Scientist: The target is a lipid/polyisoprenoid-binding YceI-like domain-containing protein from Myxococcota. The site is a surface of beta strands and neighbouring loops, and the binder is a nanobody.

The target sequence is: MRGFEFCETMAGSFHLVDSPSDERPMSFTIRARSRGLLDFLRKPEVEIEGEIDAEGFADHRYLSGRLGLDVVRTGTLPYSFEFTANDGRRCAFAGRKTVRPGDLMTSMTVLPGVLVGDGGALIGEALLRFDLRSDLLRFLRSFRATR

The starting nanobody is: QVQLVETGGGLVQPGGSLRLSCTASGFTLIKYFMRWVRQAPGKGLEWLSGISAKSGTTTYADSVKGRFTISRDNAKNTLYLQMNSLQPDDTAVYFCAAIRIIGPLGSDFVDFIEYWGQGTQVTVSS

This is the structural model for those sequences.
């Protein structure tokens, strides 16, 4: 079944809610992959996998999850993925770009999100962005058809 | 018809006190992680304080610890921020925000609901 894939890097900072003044670097790089073009047309969503770096909390940790792309219907681009923190805890990231047609460059490049722990507890807050100057060309070159 | 409305802002002299209120309608605030965030003129957002949904555990930024106290009244569906020993650099628009994680960890998709108030101005000046 044919589909598509692309790669994206987002970078910024996070803090744990227990230490809100301690902003530390965070980034993730993902490969996003459709299950197939027909499935994507029915439900615009892709699977993601890659690596998260949240300094001192999750260093170079594997991630897997989903990215919603139904922006016409929802106005948003939600990211949801899981990873294992340095201390062995299973954690999740949940973030959402709120897309504004009159301000696509800003609204599609900024990703506020949260870090989530056991039982759905809020453990951290993050703000990430896509760096147009350093990453746009790599992002555009990353698009591939899949078999 | 979901709404967060902040009240209690205003002009106060240095060293003074104010209590901000944030009343929720359309949802029950005890189910949400509640936060106070401020934005000084020309600055970015600064997270100040939070109170957890279930346990009521409170957290504070170092800049306000000891001076500000977050609390909630579940019967009135209202969040409070008591601000003491105010200084001119506390001048900002103060926002109340709510967030709730949706979906269990380990599901195929984790999401969240987030609401923001419109903010209330606090000005600390002689």

Colleague: Every structure and effect on binding here is computed, not measured. Numbering runs sequentially along each chain, without an antibody scheme.

Scientist: Take F to Q at position 33 with F to W at position 112. The binder's F33, in CDR1, rests on target L122. F112, in CDR3, covers target A94, G95 and R96, with a backbone hydrogen bond to R96. How does affinity change?

Colleague: Predicted affinity falls sharply, and no reliable pose emerges. Added polarity at 33 or added bulk at 112 could be responsible.

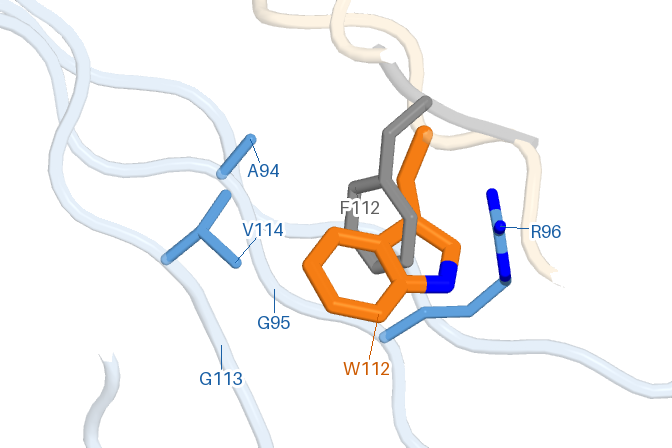
F to W at position 112, overlaid on the parent's pose near target A94, G95 and R96, with the old side chain gray, the new one orange and target residues blue. The close-ups each come from a single predicted structure, whose polar contacts are dashed; the discussion ignores those that don't recur across predictions.

Scientist: The binder's R35 forms a salt bridge with target E125. Does R to Y at position 35 leave less affinity than the parent has?

Colleague: Yes, far less is predicted, and the binder's placement becomes uncertain. Tyrosine has no positive charge, which suggests the salt bridge matters.

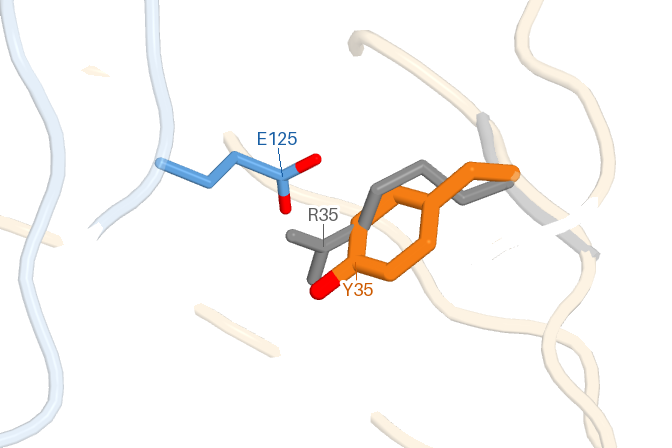
R to Y at position 35, overlaid on the parent's pose beside target E125.

Scientist: I101 in CDR3 lies against target V116 and G120. Would I to L at position 101 bind less well?

Colleague: Yes, much less well in the prediction, with no dependable pose. Both residues are hydrophobic and equally large, so the fit probably depends on isoleucine's branching near the backbone.

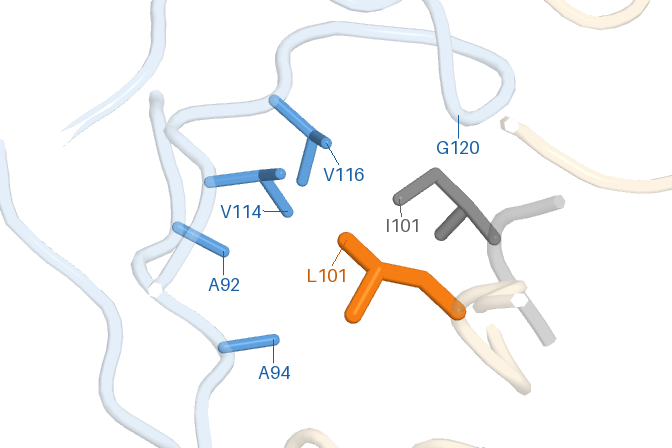
I to L at position 101, near target V114, V116 and G120.

Scientist: Consider D to Y at position 111 with F to E at position 112. The binder's D111 pairs with the charge of target R96, beside F112's patch. Does this compromise binding?

Colleague: Yes, modelled binding suffers badly, and the complex is unresolved. Losing the salt bridge and putting a charge where a ring sits could both contribute.

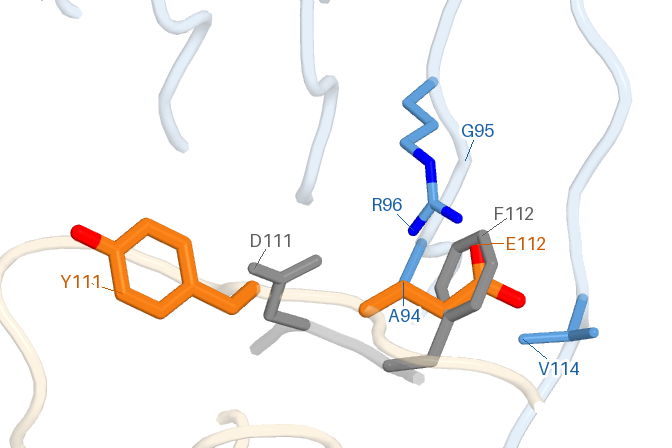
D to Y at position 111 and F to E at position 112, near target A94, G95 and R96.

Scientist: Should I prioritize F to L at position 112 alone, replacing the ring over target A94, G95 and R96?

Colleague: No, deprioritize it. Expected binding drops steeply, without a trustworthy pose. Glycine leaves the target's strand exposed, and a flat ring probably covers it better than leucine can.

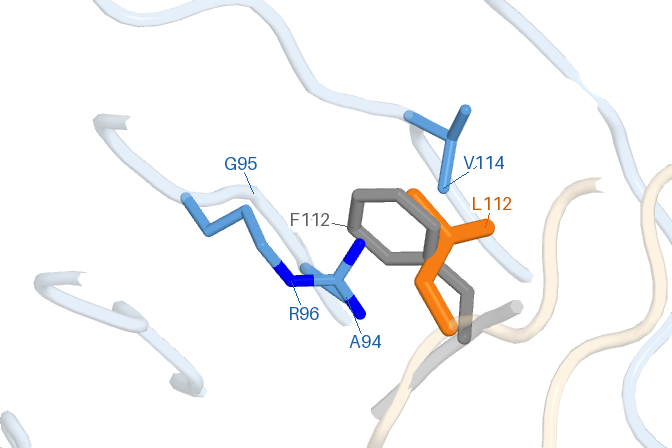
F to L at position 112, beside target A94, G95, R96 and V114.

Scientist: What about G to Y at position 106 with F to T at position 112? The binder's G106 only grazes target E82, while F112 covers that same strand. Is binding impaired?

Colleague: Yes, computed binding is severely impaired, with no settled arrangement. Threonine may cover too little, though tyrosine could also crowd the loop.

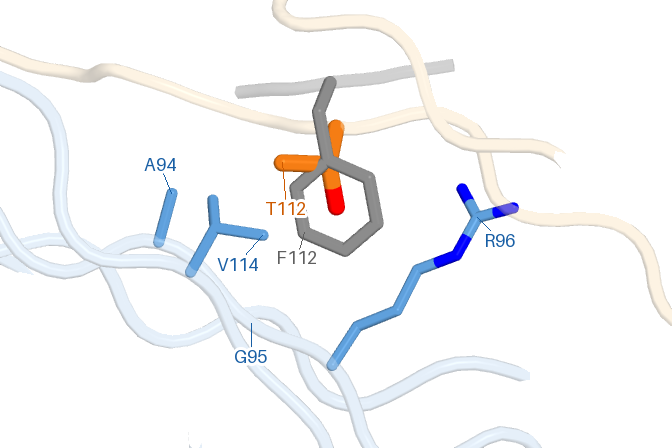
F to T at position 112, near target A94, G95, R96 and V114.

Scientist: Take L to I at position 29 and L to I at position 105. The binder's L29 has no lasting target contact, and L105 meets target G117 and D118. What happens to affinity?

Colleague: Predicted affinity rises greatly, and this variant becomes the parent. I105 touches target E82, R90, C91, V116 and G117, while I29 still has no steady partner. Elsewhere, binder W47 gains target H15 and binder I101 gains target L122, although binder D108 loses its salt bridge to target R66. Better seating of CDR3 on the strands seems likely, but neither edit is isolated.

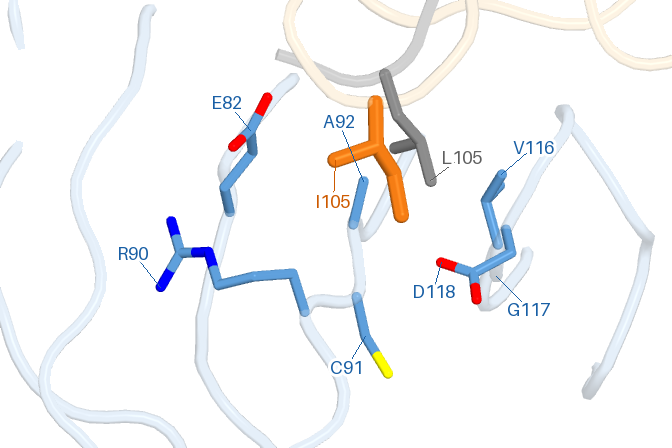
L to I at position 105, among target E82, R90, C91, V116 and G117.

Scientist: In this parent, F33 touches target V17 and L122, and F112 also reaches target V114. With F to S at position 33 and F to E at position 112, is less affinity retained?

Colleague: Yes, much less is expected, and no pose is convincing. Replacing both rings with polar groups probably strips away hydrophobic packing.

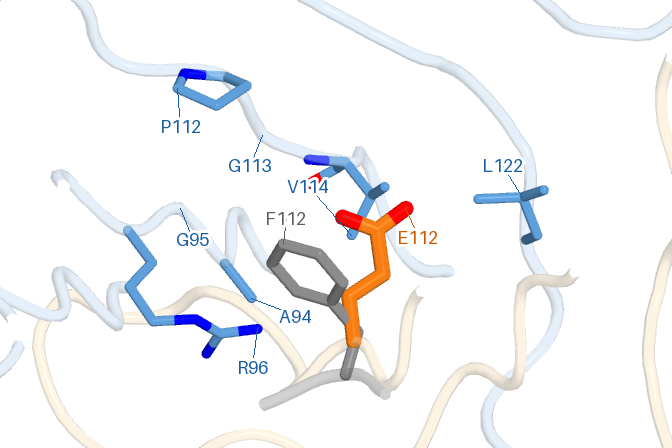
F to E at position 112, overlaid on the parent's pose near target A94, G95, R96 and V114.

Scientist: Now I to Y at position 105 with D to E at position 111. The binder's I105 sits by target C91 and V116, and D111 bridges to target R96. Would this variant bind less well?

Colleague: Yes, it is predicted to bind far more weakly, with its position in doubt. Tyrosine may be too bulky, or the longer glutamate may misplace its charge.

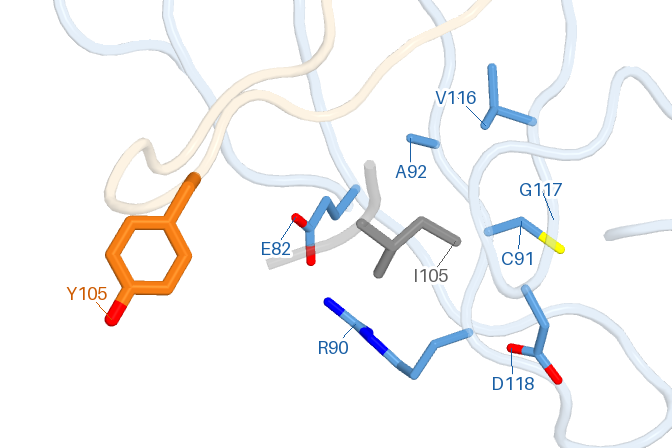
I to Y at position 105, overlaid on the parent's pose near target R90, C91 and V116.

Scientist: The binder's V110 touches target A92 and makes a backbone hydrogen bond to target S80. Does V to I at position 110 compromise binding?

Colleague: No, it's a predicted improvement, and it carries forward. I110 keeps the hydrogen bond but loses the A92 contact, while binder T59 and F109 gain packing against target V17 and E45, respectively. The binder may settle a little differently, but the local contacts don't explain the gain.

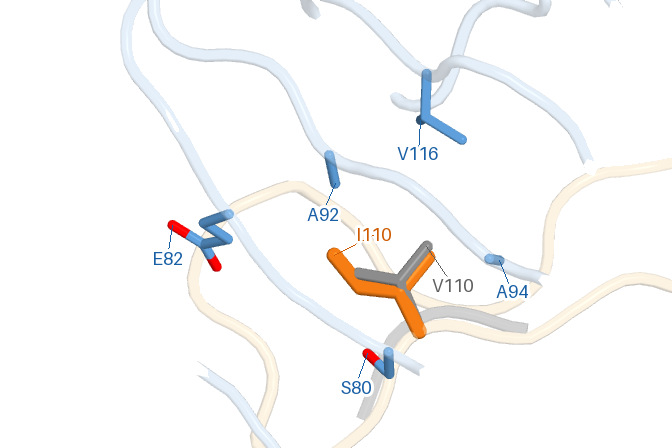
V to I at position 110, near target S80, A92 and A94.

Scientist: Should I prioritize F to D at position 33 with I to F at position 105? The parent's F33 lies on target V17 and L122, and its I105 on target C91, A92 and V116.

Colleague: No, modelled binding falls a long way. D33 keeps only L122, and F105 only V116. The binder's framework also loses hydrogen bonds, from W47 to target E125 and from D62 to target S21. A charge against hydrophobic residues, an oversized ring at 105, or both may unseat it.

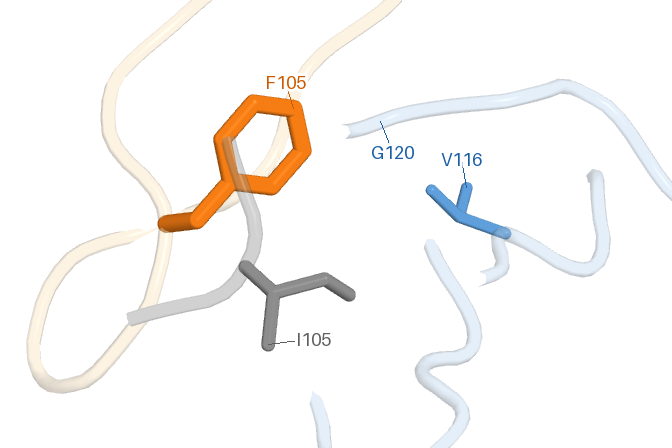
I to F at position 105 near target V116 and G120, with the parent overlaid on the variant's pose.

Scientist: Consider I to S at position 101 with G to S at position 106. The parent's I101 contacts target V116, G120 and L122, and G106's backbone bonds to target E82. Do these edits impair binding?

Colleague: Yes, heavily by prediction, leaving no credible pose. Serine is probably too small and polar at 101, and may restrict a turn that glycine allows at 106.

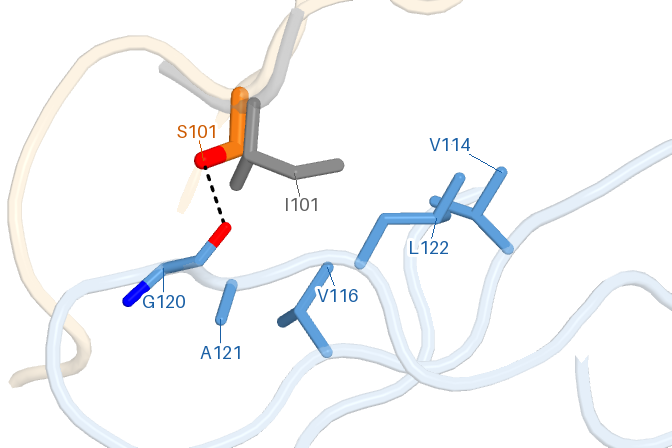
I to S at position 101, beside target V116, G120 and L122.

Scientist: Take P to S at position 104 and E to D at position 114. Neither CDR3 residue contacts the target consistently. How does affinity respond?

Colleague: Predicted affinity rises, and both edits join the parent. S104 just brushes target G119 and G120, while D114 has no regular partner. Binder F112 gains target G113, but some packing by binder T59, I105 and F109 disappears. The contacts offer no clear explanation, though either edit might relax the loop.

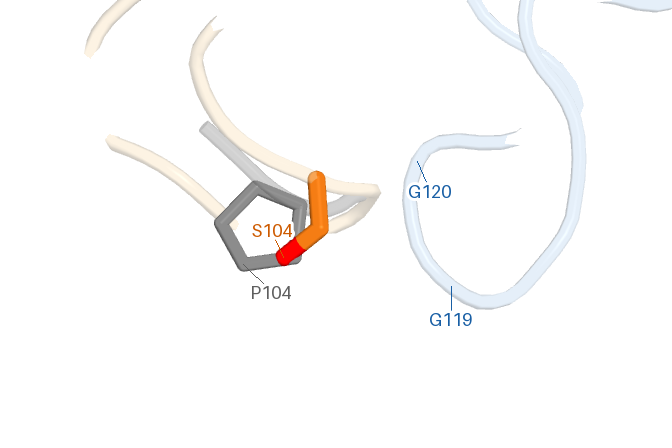
P to S at position 104, near target G119 and G120.

Scientist: What of I to V at position 110 with F to L at position 112? The parent's I110 bonds to target S80, and F112 spans target A94, G95, R96, G113 and V114. Does this variant retain less affinity?

Colleague: Yes, computed affinity is lower. Both backbone hydrogen bonds survive and V110 touches target A94, but L112 covers only A94 and G95. Leucine finds a pose in this background yet again seems a poorer cover, although undoing the favorable edit at 110 may share the blame.

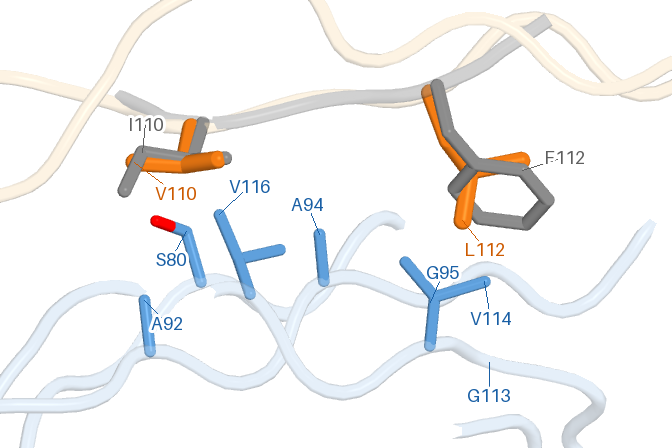
I to V at position 110 and F to L at position 112, near target S80, A94 and G95.

Scientist: Would F to I at position 33 with I to Q at position 110 bind less well? The parent's F33 meets target V17 and L122, and I110 has its backbone bond to target S80.

Colleague: Yes, predicted binding is far weaker, and the pose moves. I33 keeps only L122, while Q110 holds its bond and touches target R66. New contacts appear elsewhere, but binder I101 loses target V114 and L122, and binder D62 its bond to target S21. Either edit might pull the binder off that hydrophobic patch.

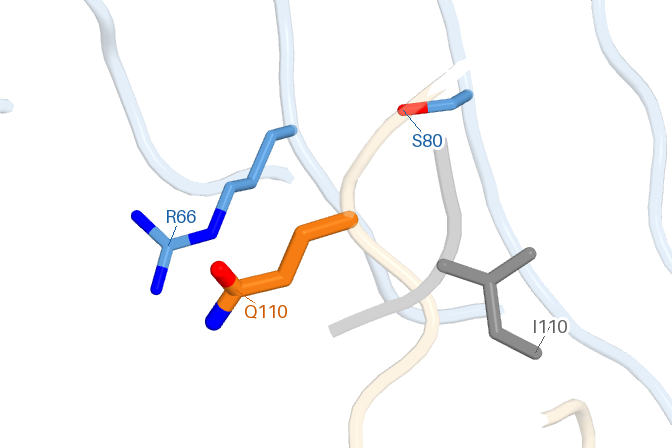
I to Q at position 110 near target R66 and S80, with the parent overlaid on the variant's pose.

Scientist: Which design ranks best overall?

Colleague: The one carrying L to I at positions 29 and 105, V to I at position 110, P to S at position 104 and E to D at position 114. It is predicted to bind far better than the start, with a confidently modelled interface.

Its sequence is: QVQLVETGGGLVQPGGSLRLSCTASGFTIIKYFMRWVRQAPGKGLEWLSGISAKSGTTTYADSVKGRFTISRDNAKNTLYLQMNSLQPDDTAVYFCAAIRIIGSIGSDFIDFIDYWGQGTQVTVSS

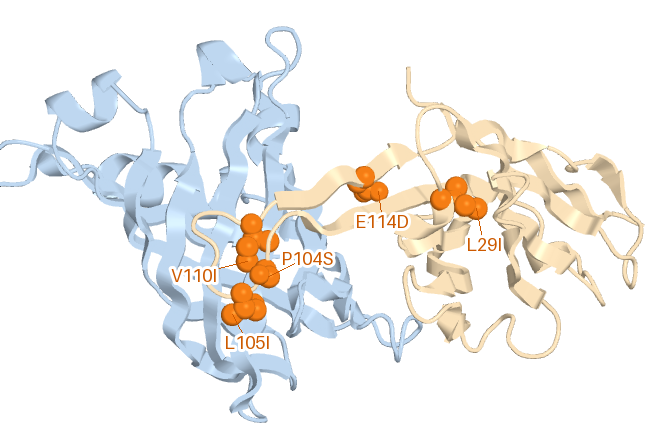
The whole final complex, with the target pale blue, the binder pale orange and side chains that differ from the start as orange spheres.

Scientist: So what does this target want from a binder?

Colleague: The predictions favor a CDR3 that lays closely fitting hydrophobic side chains across the strands. That means phenylalanine at 112 over target G95, isoleucine at 101 against target V114, V116 and L122, and isoleucine at 110 and probably 105. The best design also keeps F33 on target V17 and L122, and F109 on target R66, P78 and S80.

Around that packing, they favor binder R35 opposite target E125 and probably binder D111 opposite target R96, with backbone hydrogen bonds from binder positions 106, 110 and 112.

They argue against tyrosine at 35 and even a conservative leucine at 101 or 112. Polar replacements for the hydrophobic contacts and aromatic rings at 105 also look unfavorable, though that evidence comes only from paired edits.